The site posed a problem of mixed chemistry: a binder had to cover strands in which hydrophobic and aromatic side chains lay among lysines and glutamates, while also fitting the adjoining loops. The target was an alpha fucosidase A-like C-terminal domain-containing protein from rosids, possibly represented by a single domain. The binder was an antibody Fv with a heavy chain (HC) and a light chain (LC), each numbered sequentially. All structures and binding outcomes were computed, not measured.

Target sequence: MQLYTSFSAAVAEMLVQSTTKDLYLLPALPRDKWANGCVKGLKARGGVTVNICWQEGDLEEFGLWSMEENSVKRLHYRGTTITAKISTGKVYTFNRRLKCVKTYSL

Starting design: VH: EVQLVESGGGLVKPGGSLKLSCAASGFTSSKRQSSWVRQSPEKRLEWVAEVDEDEDDAYYPDTLTGRFTISRDNAKNTLYLEMTSLRSEDTAMYYCASVAKLTLYWGQGTLVTVSA VL: DIVMTQSPSSLAVSVGEKVTMSCRSSQSKSNFFFDPLFIAWFQQKPGQSPKMLIYWASKRASGVPDRFTGSGSGTDFTLTISSVQAEDLAVYYCKQVSVIPTFGGGTKLEIK

Predicted structure:
Amino acid sequence: MQLYTSFSAAVAEMLVQSTTKDLYLLPALPRDKWANGCVKGLKARGGVTVNICWQEGDLEEFGLWSMEENSVKRLHYRGTTITAKISTGKVYTFNRRLKCVKTYSL
Amino acid sequence: EVQLVESGGGLVKPGGSLKLSCAASGFTSSKRQSSWVRQSPEKRLEWVAEVDEDEDDAYYPDTLTGRFTISRDNAKNTLYLEMTSLRSEDTAMYYCASVAKLTLYWGQGTLVTVSA
Amino acid sequence: DIVMTQSPSSLAVSVGEKVTMSCRSSQSKSNFFFDPLFIAWFQQKPGQSPKMLIYWASKRASGVPDRFTGSGSGTDFTLTISSVQAEDLAVYYCKQVSVIPTFGGGTKLEIK
């Protein structure tokens, strides 16, 4: 497993895609070639930063936070969608089932 | 300009109860992650209670669970700390704090003295 | 609970000198996502409430002068003041931010 701290825009789009309202997790992961991995610092719309890990071609966990005003995002993974409130300066950790398991404040 | 103002501190005997208030102004939202932090006479800082902005869930250190209750009234933009079964060890300056704009804002504190 | 140990407990320096103070946690933060996101530093001047200087180990809060720098990872974190000013007289606290946040015991900075 490799930690990536910078990468091309094309690689970033394989791992996280976003609009102002939606965040798509691992939308184009090449699962047979990148079976395991973690990436830190992926930027998404709305000032959101994402850290994400996958194992055996599947989402393992991810964390996200925003430096902008409070927002509501729909999080998408393999046909599952959940709605999350994202508060400024708060860090949210989610498991592979898109359940928020921990939050951290300042 | 944001402002937090605590009140309700004072002198109370061991075993007594006290309810602190923290009035907030200047924040863009009344729903904010908010907490109480106390500072002992020895200047030690201790987090004592917290409430999330989106849920009514409250969190406490194990040693204070059952004695302290944090709550808030979003319509009045006011945070509360209800303290029961007070002990001399609870003597401290009590600060309220709220997260906004990537910082933690603190009030000026209210003094609670627990003495026979 | 995670214990935060600060050193030194106090120190005195002249204006213009460089100061480094440390904060050590009792547990390693091995979580890939949050090391070093869990550490904040606070300044408390005499008679005042604490004020946040640094969040997420190294990010300066708004209005904090460039002379304040936070760094570190794992269990060891530092706050550095590159050129101390008279108004920096204060006690400095570190805080780990988890489900149960805890503070260090503080470092008192005095100006000679």

In the starting model, LC F32, F33 and F34 of CDR-L1 lay against the target's strands, and several residues from both chains gathered around target S105 and L106. HC E53 formed a salt bridge with target K90 and hydrogen bonds to S87 and Y92. Each candidate was built on, and compared with, the best design so far.

The first candidate, LC F32->S, was computed to be unfavorable. The phenylalanine had packed against target C38, K40 and C53, whereas the serine variant could not be placed reliably. A small hydroxyl side chain may have been a poor partner for the cysteines and the aliphatic stem of the lysine.

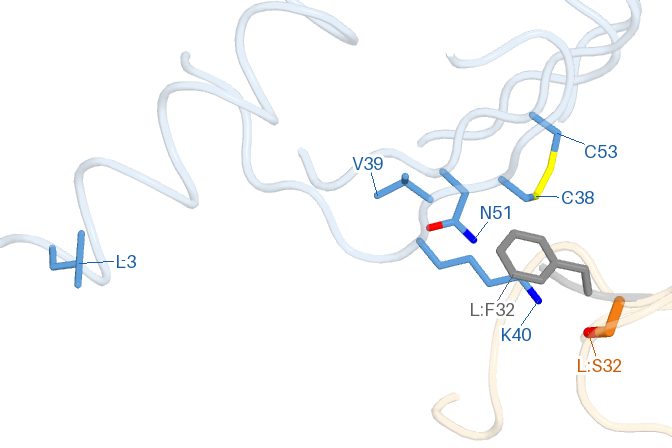
LC F32->S near target C38, K40 and C53, with the old side chain in gray, the new one in orange and the target's residues in blue. Here and below, any dashes link polar atoms that lie close in one sampled model; the text goes by what most predictions agree on, which may be fewer bonds.

LC Y55->R gave a predicted loss. This framework tyrosine had rested on target L106, and with arginine the binding geometry became uncertain. A flexible, charged side chain probably covered the leucine less well than a flat ring.

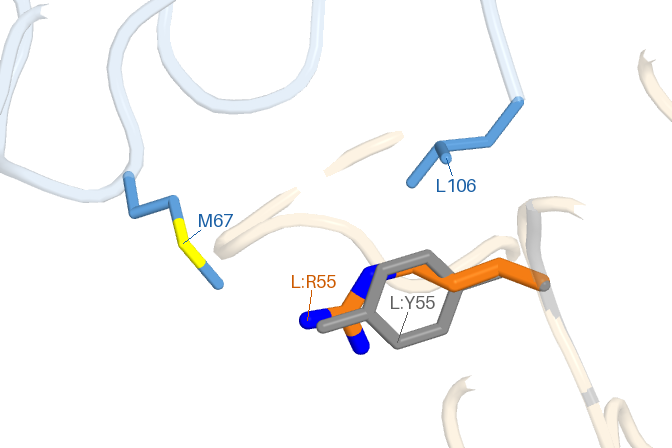
LC Y55->R, with the variant laid onto the earlier design's pose, beside target M67 and L106.

With LC F33->Y, the Fv was predicted to bind more weakly. The original ring had contacted target N51, I52, C53, E61 and F62, and the variant yielded no dependable model. The added hydroxyl may have been too bulky there, or costly to remove from water.

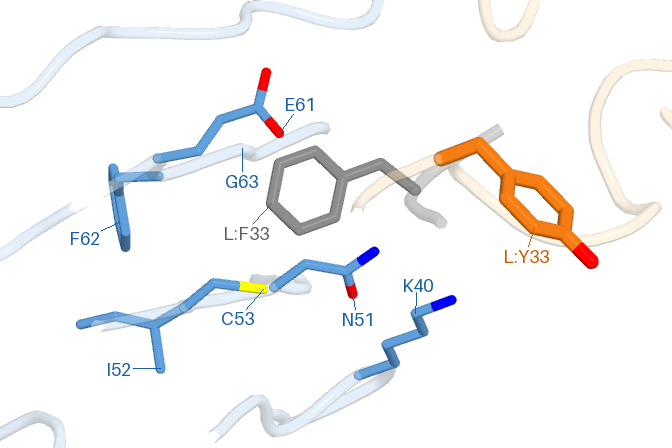
LC F33->Y among target N51, I52, C53, E61 and F62.

HC T103->I/LC F32->L was computed to be unfavorable. HC T103, in CDR-H3, had only grazed target L106, while LC F32 had covered target C38, K40 and C53. Both replacements were hydrophobic, yet the complex had no well-defined arrangement, and the loss could not be assigned to either change.

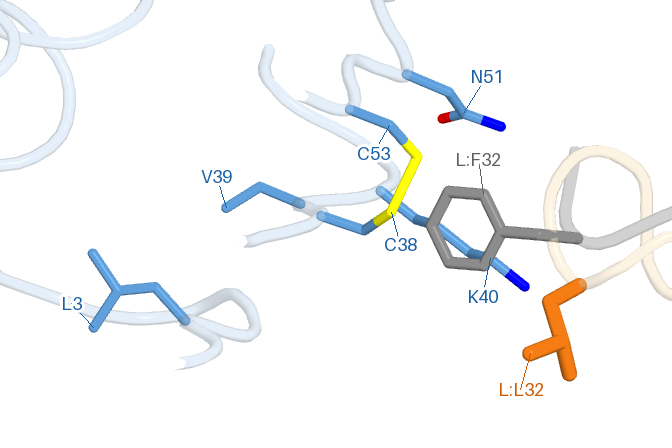
LC F32->L near target C38, K40 and C53.

HC L102->F/LC F34->D produced a predicted loss. The CDR-H3 leucine had packed on target M67 and T88, and LC F34 on target V91 and Y104. No trustworthy pose emerged for the pair. Placing a carboxylate against a hydrophobic patch was a plausible cost, although this candidate did not separate the two changes.

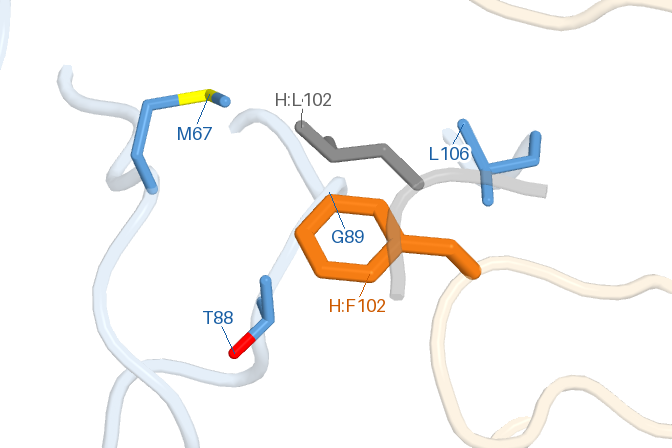
HC L102->F beside target M67, T88 and G89.

The candidate carrying LC W56->A was predicted to bind more weakly. The CDR-L2 tryptophan had spanned target W65, G89 and L106, a surface that a methyl group could hardly cover. The variant's placement was unresolved, consistent with a structural role for the indole.

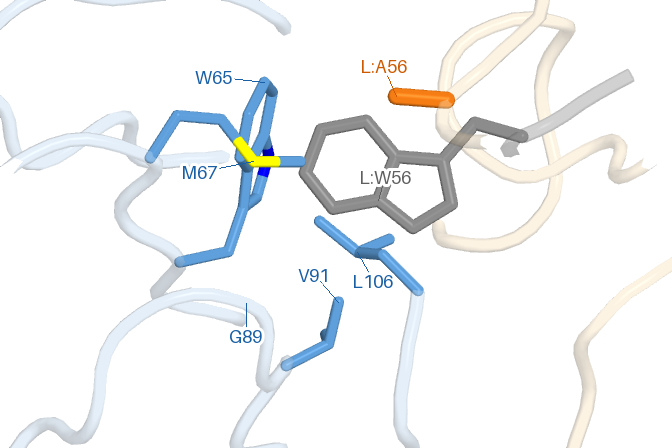
LC W56->A near target W65, G89 and L106.

LC F32->Y/LC W56->V was computed to be unfavorable and gave no reliable complex. It added a hydroxyl to the ring facing target C38, K40 and C53, and shrank the side chain facing target W65, G89 and L106. Removal of the indole might have sufficed, as with alanine, but the tyrosine was not tested alone.

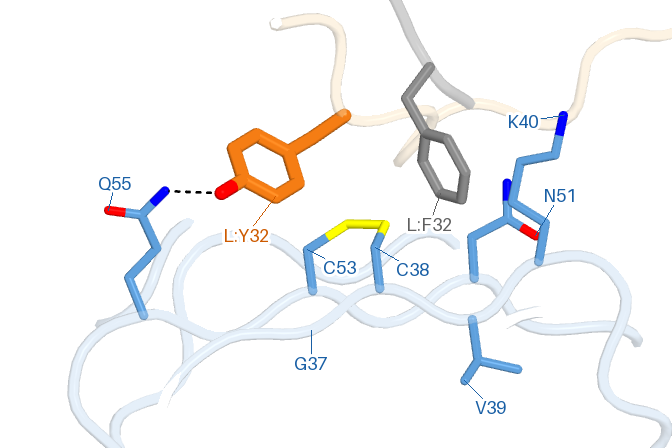
LC F32->Y near target C38, K40 and C53.

LC S98->Y brought a predicted gain and was carried forward. The CDR-L3 serine had brushed target Y104; the tyrosine also reached target K102, but both contacts were marginal. Meanwhile, LC V97 lost its packing on target S105 and L106. These contacts did not readily explain the improvement.

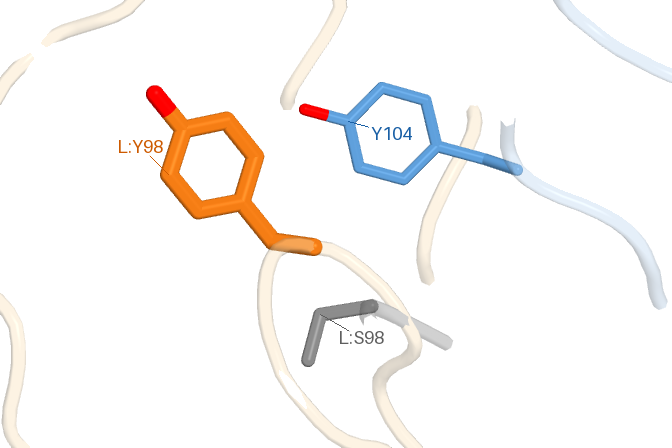
LC S98->Y beside target Y104.

On this new background, LC F33->N caused a large predicted loss. The phenylalanine had packed on target N51, I52, C53 and E61, with its backbone hydrogen-bonded to N51. The asparagine variant could not be positioned with confidence. Together with the tyrosine result, this suggested that polar groups were poorly accommodated here.

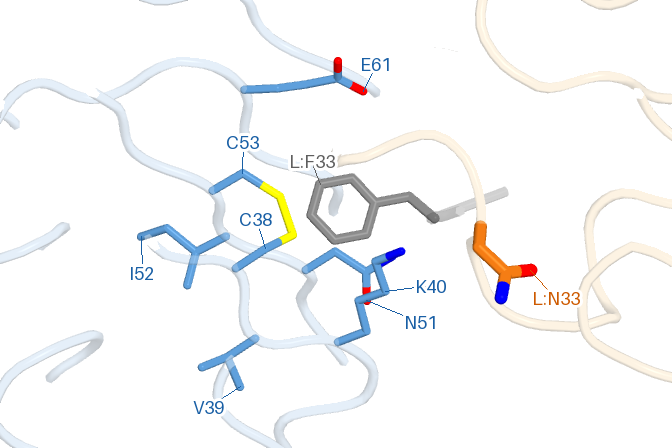
LC F33->N among target N51, I52, C53 and E61.

LC F32->G was computed to be about neutral and was not retained. Packing on target C38 and K40 disappeared, while the backbone hydrogen bond to K40 survived. The ring therefore seemed dispensable in this background, and lost bulk alone was a doubtful explanation for the earlier serine result. Glycine's flexibility may have helped preserve the backbone contact.

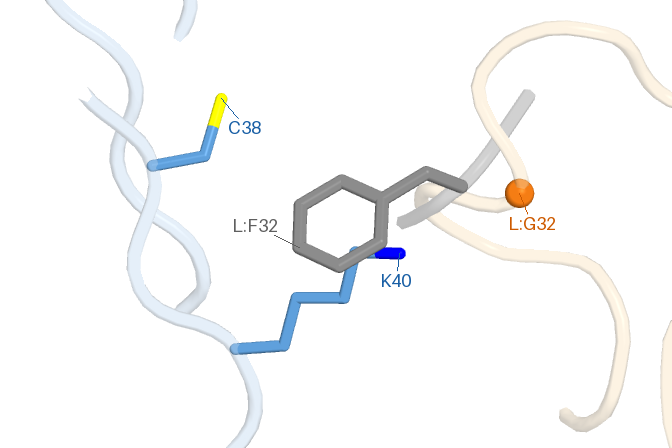
LC F32->G beside target C38 and K40.

HC L102->Y was predicted to bind more weakly. Leucine had contacted target M67 and T88, but the tyrosine variant had no clear docking position. Its ring or its hydroxyl could have been responsible for a poorer fit against these loops.

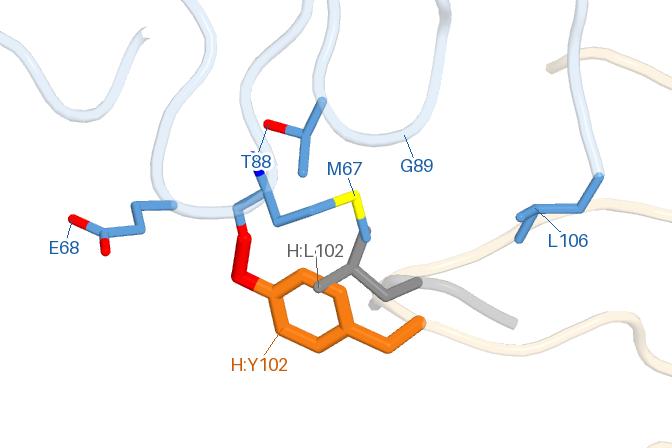
HC L102->Y near target M67, E68, T88 and G89.

For LC F38->Y, the result was a predicted loss. This CDR-L1 residue kept its packing on target Y104 and added target V91, so the contacts did not account for the outcome. One possibility was that the hydroxyl became partly buried without a hydrogen-bonding partner.

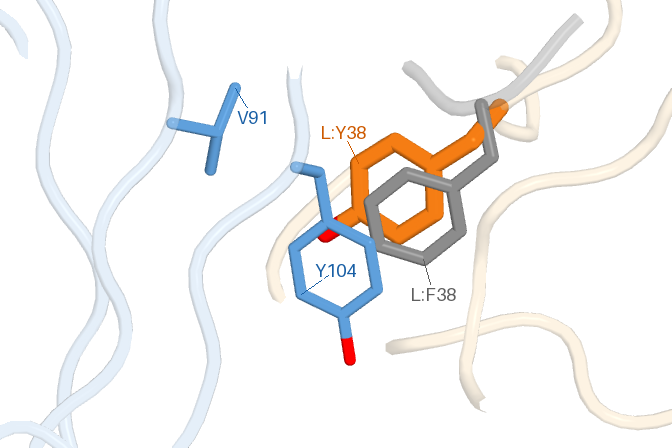
LC F38->Y beside target V91 and Y104.

HC L102->F, now made alone, was computed to be favorable and entered the best design so far. The ring kept the leucine's contacts with target M67 and T88 and extended to E68, E69 and G89. LC F38 and LC W56 also gained packing on target V91. A broad nonpolar face apparently suited these loops, which implicated the hydroxyl in the tyrosine result. It also pointed to LC F34->D as the liability in the earlier pair, although that background had lacked LC Y98.

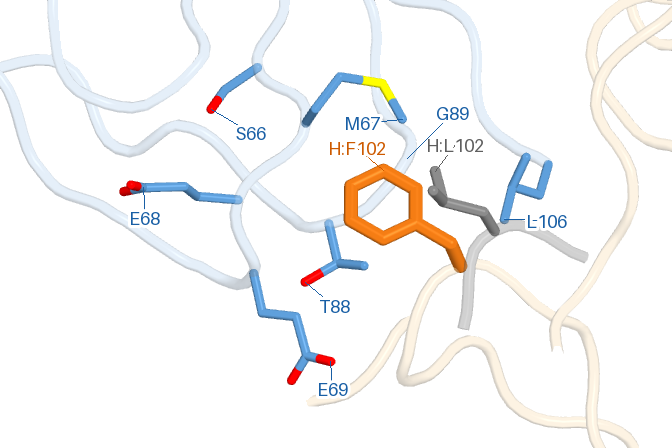
HC L102->F among target M67, E68, E69, T88 and G89.

LC F33->L/LC V97->T gave a predicted gain, and both changes were kept. Leucine retained packing on target E61 and F62, gave up I52 and C53, and reached T93. In CDR-L3, valine had only skimmed target Y104, S105 and L106, whereas the similarly shaped threonine formed a hydrogen bond to the S105 backbone. The shifted nonpolar packing, the new bond or both could have contributed.

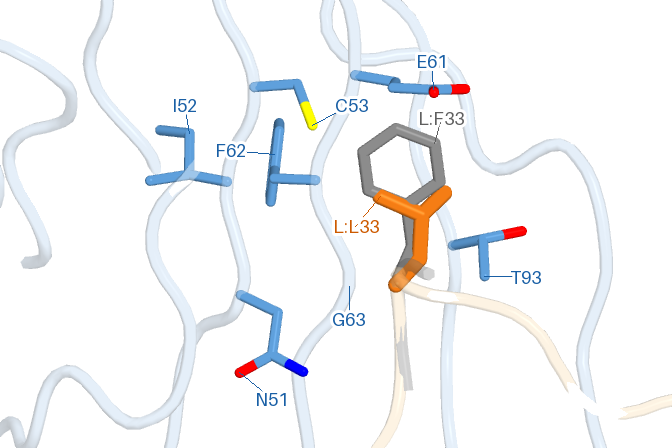
LC F33->L near target I52, C53, E61, F62 and T93.

With LC F32->N/LC Y98->R, the Fv was predicted to bind more weakly. LC F32 had by then packed on target L3, C38, V39, K40 and C53, with a backbone hydrogen bond to N51; asparagine made only a backbone bond to K40. Arginine packed on target Y104, which the tyrosine had touched lightly. Elsewhere, LC D35 lost its salt bridge to target K40 and its hydrogen bond to N51, and LC L33 traded target T93 for packing and a backbone bond with N51. HC F102 added target S66. Disruption of CDR-L1 was a plausible cause, but neither change was isolated.

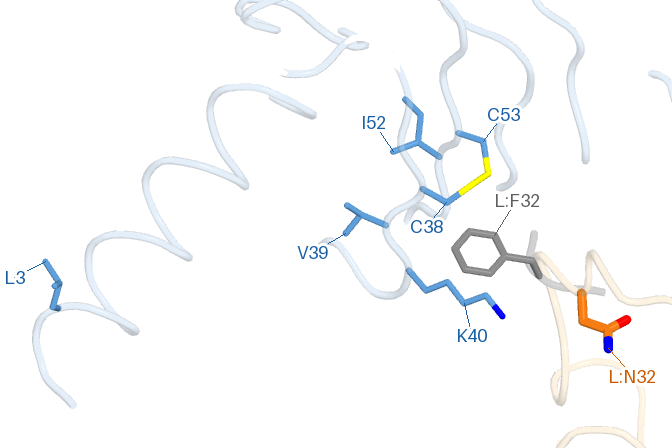
LC F32->N near target L3, C38, V39, K40 and C53.

LC S30->G was computed to be strongly unfavorable. Neither residue made a persistent contact with the target, yet LC F32 and LC D35 lost their hydrogen bonds to target N51, and LC L33 moved from target T93 to N51. New packing by LC L37 on target W65 and LC M52 on target L106 evidently did not compensate. The serine may have helped hold CDR-L1 in a shape that the more flexible glycine did not maintain.

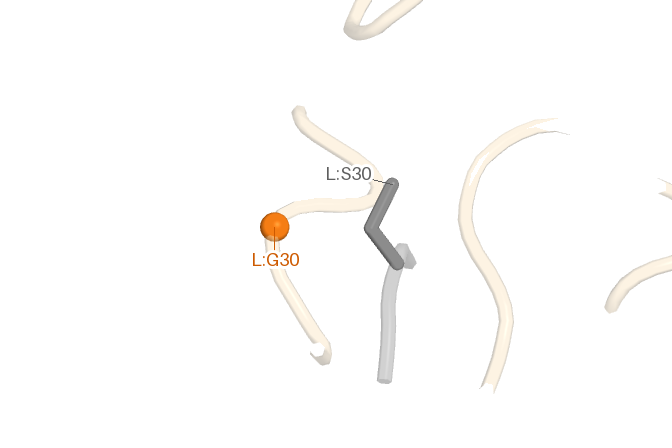
LC S30->G, with the old binder laid onto the new pose and no target residue close enough to be drawn.

The best design overall carried HC L102->F/LC F33->L/LC V97->T/LC S98->Y. It was predicted to bind far more tightly than the starting design, and its interface was modelled with confidence.

Final design: VH: EVQLVESGGGLVKPGGSLKLSCAASGFTSSKRQSSWVRQSPEKRLEWVAEVDEDEDDAYYPDTLTGRFTISRDNAKNTLYLEMTSLRSEDTAMYYCASVAKFTLYWGQGTLVTVSA VL: DIVMTQSPSSLAVSVGEKVTMSCRSSQSKSNFLFDPLFIAWFQQKPGQSPKMLIYWASKRASGVPDRFTGSGSGTDFTLTISSVQAEDLAVYYCKQTYVIPTFGGGTKLEIK

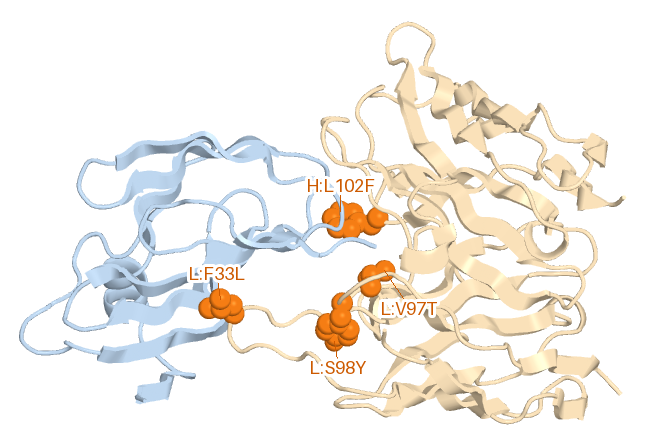
The whole final complex, with the target in pale blue, the binder in pale orange and the side chains that differ from the start as orange spheres.

The predictions favored nonpolar coverage of the target's strands and loops, supported by a few polar anchors. Phenylalanine suited HC 102, against target M67 to E69, T88 and G89. Aromatic residues at LC 34, 38, 55 and 56 covered target W65, V91, Y104 and L106, and tyrosine was preferred at LC 98 despite little contact. LC 33 favored a nonpolar side chain, with leucine in the best design, while LC F32 packed broadly around target C38 and K40 but had proved replaceable by glycine in one background. The modelled anchors, mostly not varied, were HC E53 with target S87 and K90, LC D35 with target K40 and N51, HC Q33 and LC T97 with target S105, and LC K95 with the target L106 backbone. The predictions argued against tyrosine at LC 33, LC 38 or HC 102, small polar residues at LC 32 or 33, arginine at LC 55, a smaller side chain at LC 56, glycine at LC 30 and, less directly, aspartate at LC 34.